# Nanobody design against a helical face of a DUF6455 protein

An arginine near the N-terminus of the target, a DUF6455 domain-containing protein from Rhodobacterales, stood out in the site: it lay against hydrophobic side chains of the starting nanobody while pairing with its aspartates. All structures and binding effects described here were predicted by a model, and none was measured in an experiment.

Target sequence: MSDRETLRRHAGLVDKMATTLGVDLQEVAIEGSLRFDEISDAVLRCAECPNPGHCEAFLARYPAASKAPEYCRNTELLSRLIP

Starting nanobody: DVQLVESGGGLVQPGGSLRLSCAASGFTFDAYLMGWFRQAPGKEREFIGTISGRRSSTWYAVSEKGRFTISRDNSKNTLYLQMNSLRPEDTAVYYCARIDLMSPDDDGDYWGQGTLVTVSS

Each round mutated the template, meaning the best nanobody up to that point. Numbering runs sequentially along each chain and follows no antibody scheme.

## CDR2 and CDR3 along the target helices

Round 1 changed R to S at position 54 in CDR2 and S to D at position 103 in CDR3. R54 had rested against target D37 and the like-charged R35, while S103 made a backbone hydrogen bond to target R8. The pair came out behind in the prediction. S54 hydrogen-bonded to target D37 and D103 kept the backbone bond, so lost arginine packing may have been the cost, although the added negative charge could also have mattered.

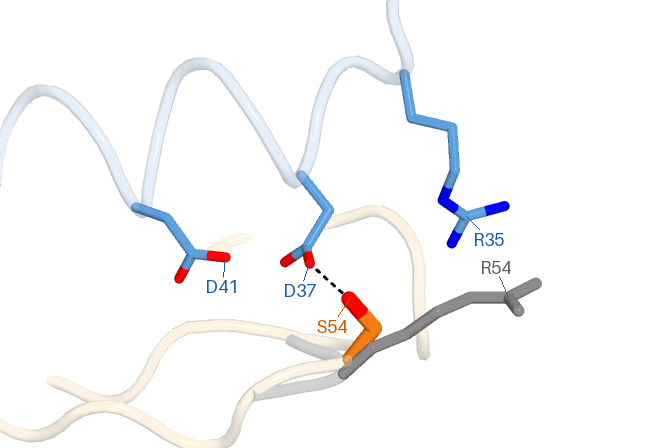
R to S at position 54, with the old side chain gray, the new one orange, and target R35, D37 and D41 blue. In every panel, a dashed line is a polar contact in that particular model; the text follows the consensus of the predictions, so the two can differ.

Round 2 combined S to T at position 52, which had hydrogen-bonded to target D41, with D to F at position 105, which had a backbone hydrogen bond to target R8. The prediction put this variant far behind, with no reliable placement on the target. Crowding by threonine's methyl group and loss of an acid near target R8 were both plausible causes.

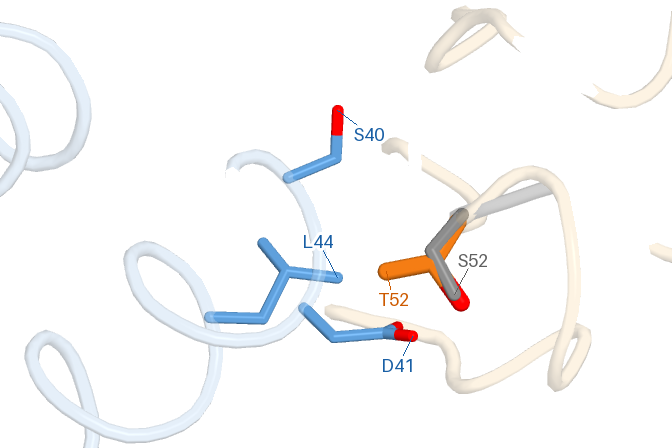
S to T at position 52, overlaid on the template's pose, with target S40, D41 and L44.

## The center of the site, around target S40 and D41

In round 3, the mutation was L to Q at position 33, a CDR1 residue lying against target S40. It came out far behind in the prediction, and its binding geometry was uncertain. The spot probably suited a nonpolar side chain, since burying an amide is costly without hydrogen-bond partners.

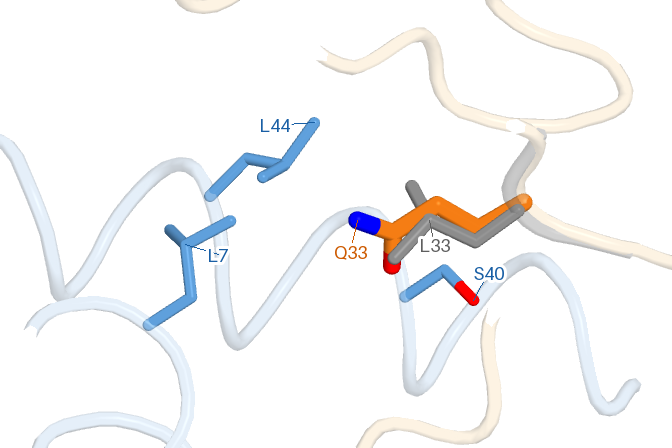
L to Q at position 33, overlaid on the template's pose, near target L7, S40 and L44.

Round 4 tried S to D at position 52, replacing the hydroxyl that bonded to target D41. The variant fell behind in the prediction. No dependable pose emerged, but the change likely replaced a hydrogen bond with repulsion between neighboring acids.

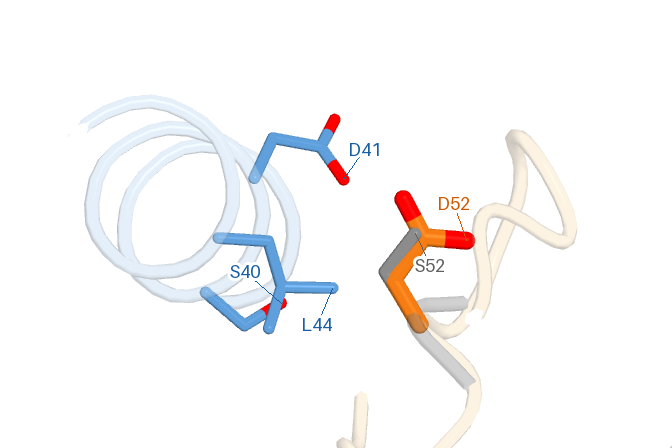
S to D at position 52 beside target S40, D41 and L44.

## CDR3 and the N-terminal helix

Round 5 paired D to W at position 100 with D to N at position 106. D100 had only grazed target R4 and R8, whereas D106 formed salt bridges with both. This design finished behind in the prediction and could not be placed with confidence. Removing acids beside the target's arginines probably hurt, though tryptophan's bulk may have contributed.

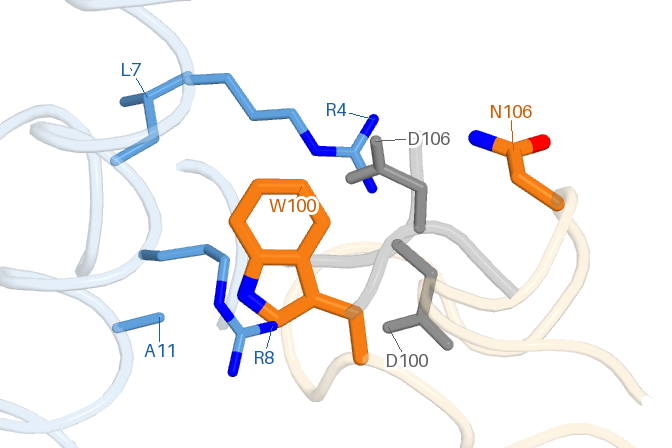
D to W at position 100 and D to N at position 106, with target R4, L7, R8 and A11.

Round 6 changed M to Y at position 102, where methionine had nestled against target A11, D15 and I39. In the prediction it came out far behind. With no trustworthy pose, the reason stayed open; one possibility was that tyrosine's hydroxyl fitted poorly in this largely nonpolar patch.

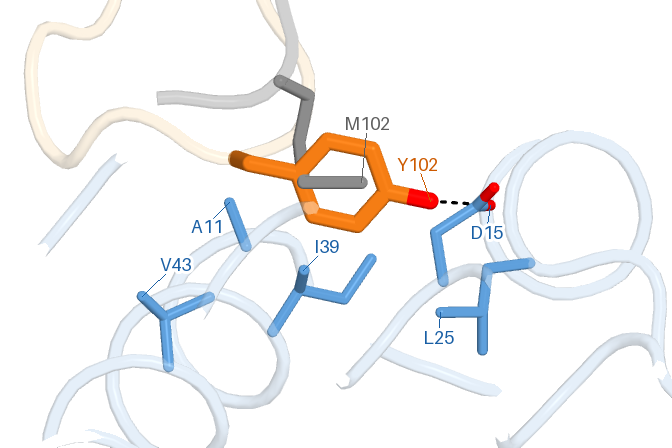
M to Y at position 102 among target A11, D15, I39 and V43.

## CDR2 and the stretch from target D41 to E48

Round 7 made R to S at position 55 and P to A at position 104. R55 had formed a salt bridge with target D41 while sitting near target R45, and P104 had skimmed target R8. The result was about level in the prediction, and the template was kept. S55 hydrogen-bonded to target D41 and A104 remained peripheral. The new bond and reduced repulsion may have offset the lost salt bridge.

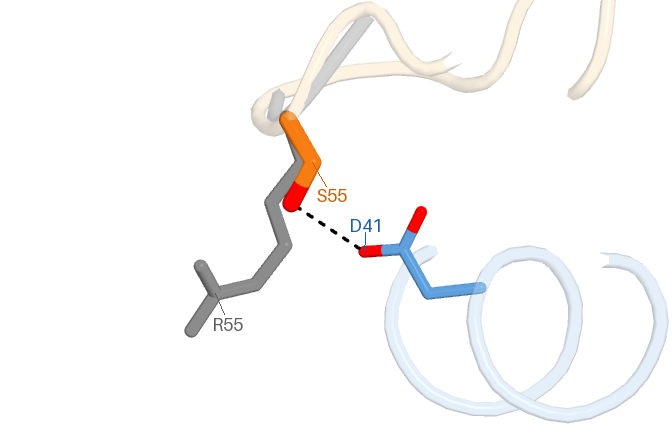
R to S at position 55 next to target D41.

Round 8 introduced S to R at position 57, where serine had scarcely reached target D41 and L44. It came out ahead in the prediction and became the template. R57 formed salt bridges with target D41 and E48 and lay along L44 and R45. Binder L33 and T50 also gained packing against target L44, as did binder S52 against target D41. Reaching the acids apparently outweighed the like charge of target R45.

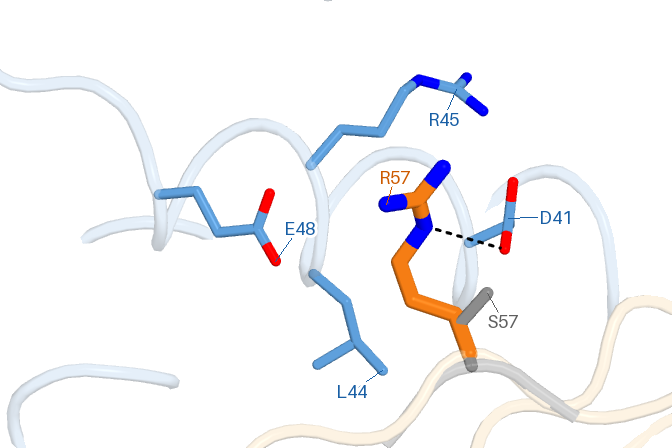
S to R at position 57 with target D41, L44, R45 and E48.

## Charged contacts and the patch around target A11

Round 9 brought I to E at position 99, which had no consistent target contact, and M to F at position 102, then touching target A11 and D15. The prediction placed the pair ahead, and both mutations were carried forward. E99 formed a salt bridge with target R4, and F102 settled against target A11, I39 and V43. In the binder framework, F47 gained contact with target R4, while A61 left target D3. Either mutation could have driven the gain, but the contrast with tyrosine suggested that the patch accepted a ring lacking a hydroxyl.

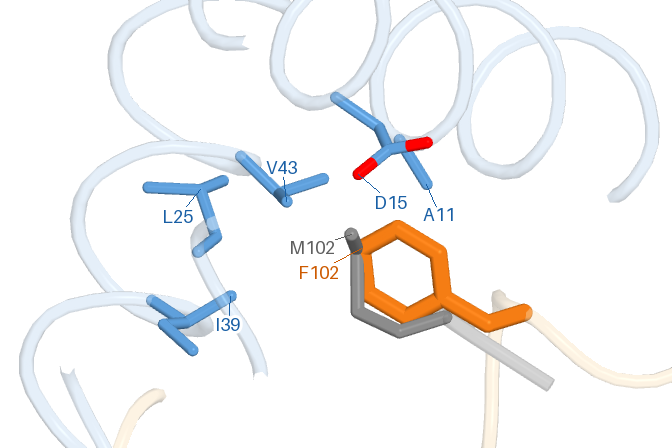
M to F at position 102 among target A11, D15, I39 and V43.

Round 10 changed R to F at position 57 and D to G at position 100. In this template R57 lay against target D41, L44 and R45, with a salt bridge to D41, while D100 brushed target R8. The variant landed far behind in the prediction, without a credible pose. Loss of the salt bridge or a more flexible CDR3 could have been responsible.

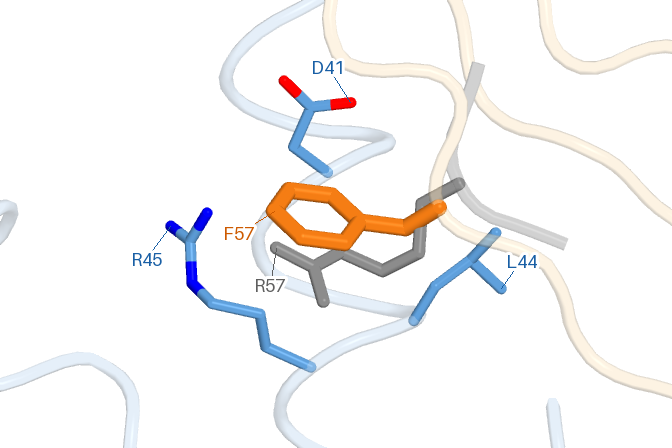
R to F at position 57 facing target D41, L44 and R45.

Round 11 tested D to G at position 109, a salt-bridge partner of target R4. It came out behind in the prediction. G109 made no lasting contact, and binder R57 lost its packing against target D41, although binder A61 again touched target D3. The acid seemed useful even with binder E99 engaging the same arginine.

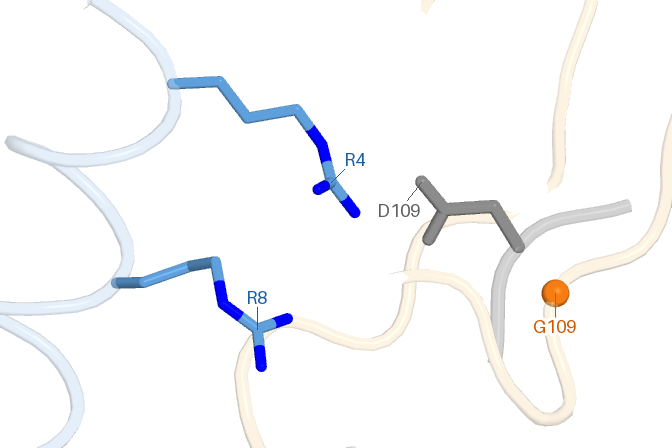
D to G at position 109 near target R4 and R8.

## CDR1 and CDR2 across the helical face

Round 12 joined A to Y at position 31 with D to E at position 105. A31 had lightly touched target F36, D37 and S40, and D105 had its backbone bond to target R8. The prediction left this design behind the template. Y31 leaned on target F36 and E105 kept the backbone bond, but binder D106 lost its salt bridge to target R8. That loss may have outweighed the aromatic contact.

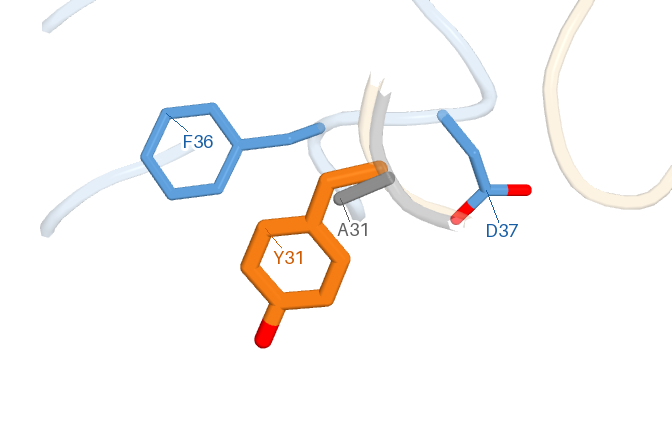
A to Y at position 31 beside target F36 and D37.

In round 13, the mutations were W to S at position 59 and D to Q at position 100. W59 had covered target D3, T6, L7 and A47, while D100 hardly met target R8. The design came out far behind in the prediction and had no settled pose. Losing the broad indole surface was the likelier cause, although every variant that replaced D100 also trailed.

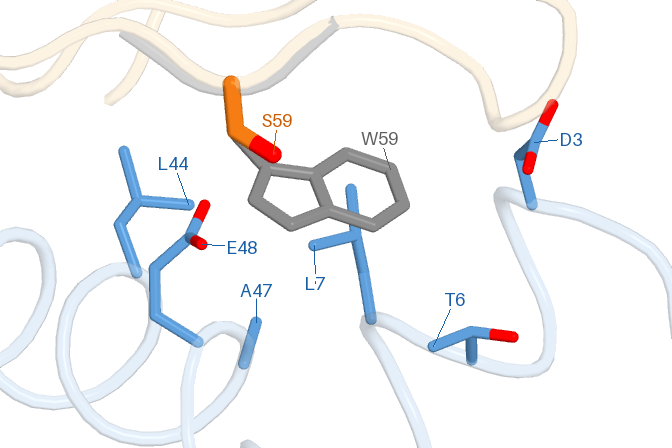
W to S at position 59, overlaid on the template's pose, with target D3, T6, L7 and A47.

Round 14 combined L to G at position 33 with R to N at position 57. L33 had contacted target S40 and L44, and R57 had paired with target D41 while lying along L44 and R45. Together they fell far behind in the prediction. The pose was unresolved, but shortening both side chains probably stripped packing from target L44 and removed the charge pair.

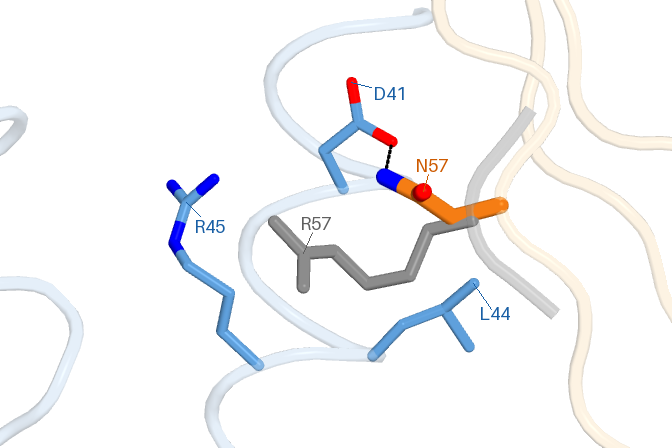
R to N at position 57 with target D41, L44 and R45.

Round 15 changed R to D at position 54, which had rested on target R35 and D37, and R to V at position 57, which had engaged target D41, L44 and R45. This variant also came out far behind in the prediction, with no convincing placement. A less positive CDR2 plausibly suited the acids of this target helix poorly.

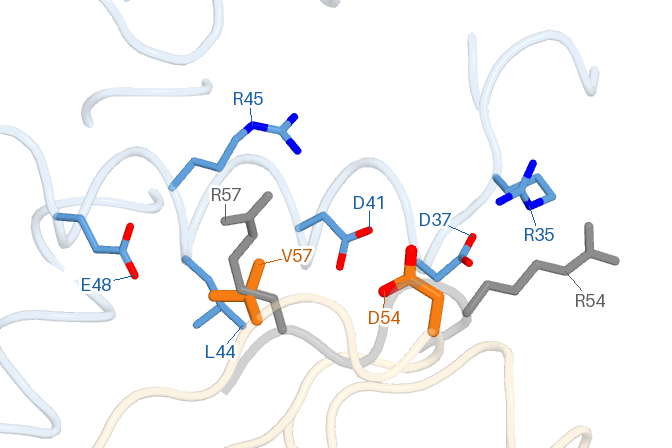
R to V at position 57 and R to D at position 54, with target R35, D37, D41, L44, R45 and E48.

## Target L7 and the CDR2 turn

Round 16 made R to G at position 55, by then simply resting against target D41, and L to F at position 101, which touched target L7. The pair came out ahead in the prediction and became the template. F101 spread across target R4, L7 and R8. G55 had no steady contact, but its neighbors gained some: G53 a backbone hydrogen bond to target S40, R54 a salt bridge to target D37, and S56 a hydrogen bond to target D41. Binder R57 gave up its salt bridge to target D41. Glycine may have let the turn settle while the ring covered more surface, but their contributions were not separated.

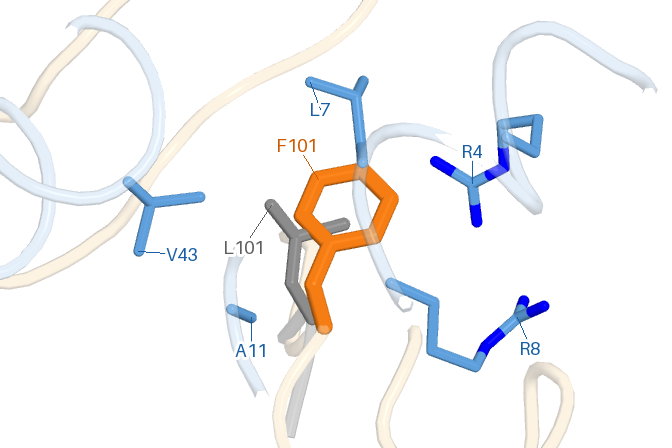
L to F at position 101 with target R4, L7 and R8.

Round 17 paired I to L at position 51, in marginal contact with target L44, with S to G at position 52, which had sat against target S40 and hydrogen-bonded to D41. The prediction put it far behind. L51 stayed marginal, and G52 only grazed target D41 and L44. Binder G53 and S56 lost their hydrogen bonds, and binder R54 no longer packed against target R35, suggesting that S52 had helped organize the turn.

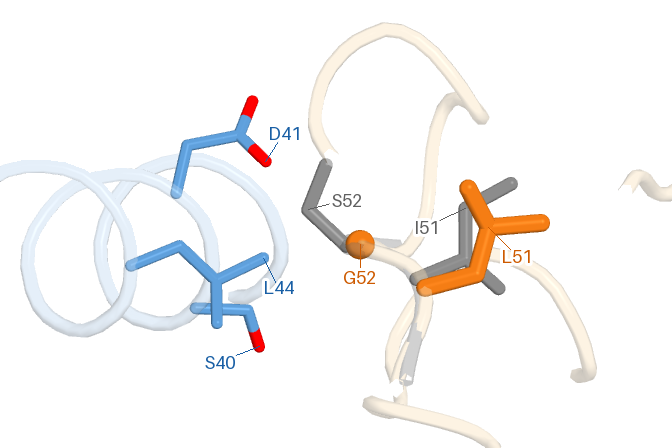
S to G at position 52 and I to L at position 51, near target S40, D41 and L44.

Round 18 changed S to G at position 56, another hydrogen-bond partner of target D41. It came out behind in the prediction. G56 scarcely reached that aspartate, so the missing hydroxyl was the likely reason.

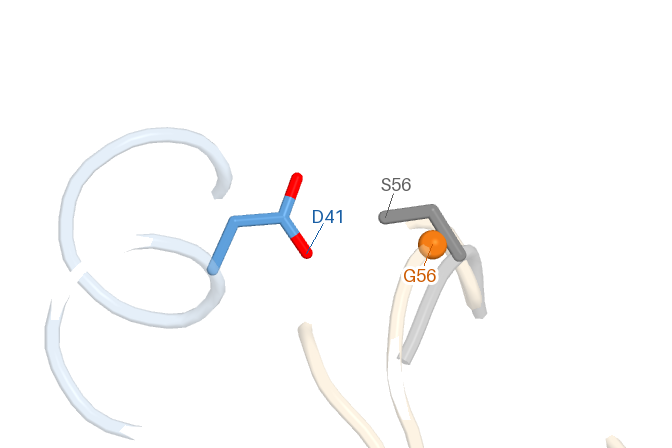
S to G at position 56 beside target D41.

## The whole interface

The best design was the template from round 16, which came out far ahead of the start in the prediction and had a confidently modelled interface. It carried G55, R57, E99, F101 and F102.

Final nanobody: DVQLVESGGGLVQPGGSLRLSCAASGFTFDAYLMGWFRQAPGKEREFIGTISGRGSRTWYAVSEKGRFTISRDNSKNTLYLQMNSLRPEDTAVYYCAREDFFSPDDDGDYWGQGTLVTVSS

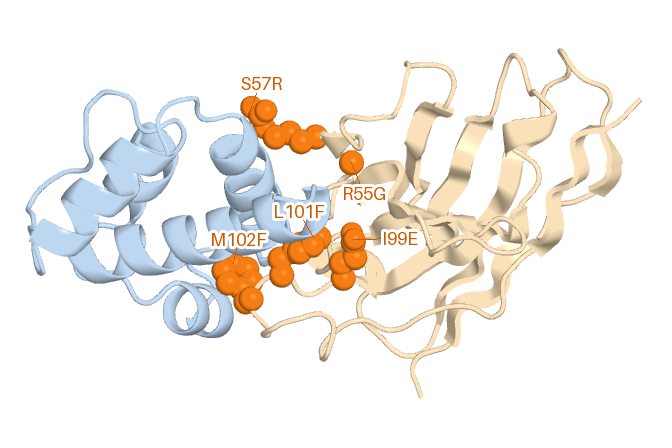
The final complex, with the target pale blue, the binder pale orange, and side chains that differ from the start as orange spheres.

The predictions favored a binder with opposite charges on different loops. In CDR3, acids at positions 99, 106 and 109 surrounded target R4, with D106 also reaching target R8. In CDR2, arginines at positions 54 and 57 met target D37 and E48, and serines at 52 and 56 hydrogen-bonded to target D41. Position 55 needed no side chain in the best design.

Between these regions, the predictions favored nonpolar packing: binder L33 against target S40 and L44, binder F47, W59 and F101 around target L7, and binder F102 against target A11, I39 and V43. Single mutations argued against glutamine at 33, aspartate at 52, tyrosine at 102, and glycine at 56 or 109. Paired mutations argued, less directly, against other replacements of S52 and against giving up R54, R57, W59, D100 or D106.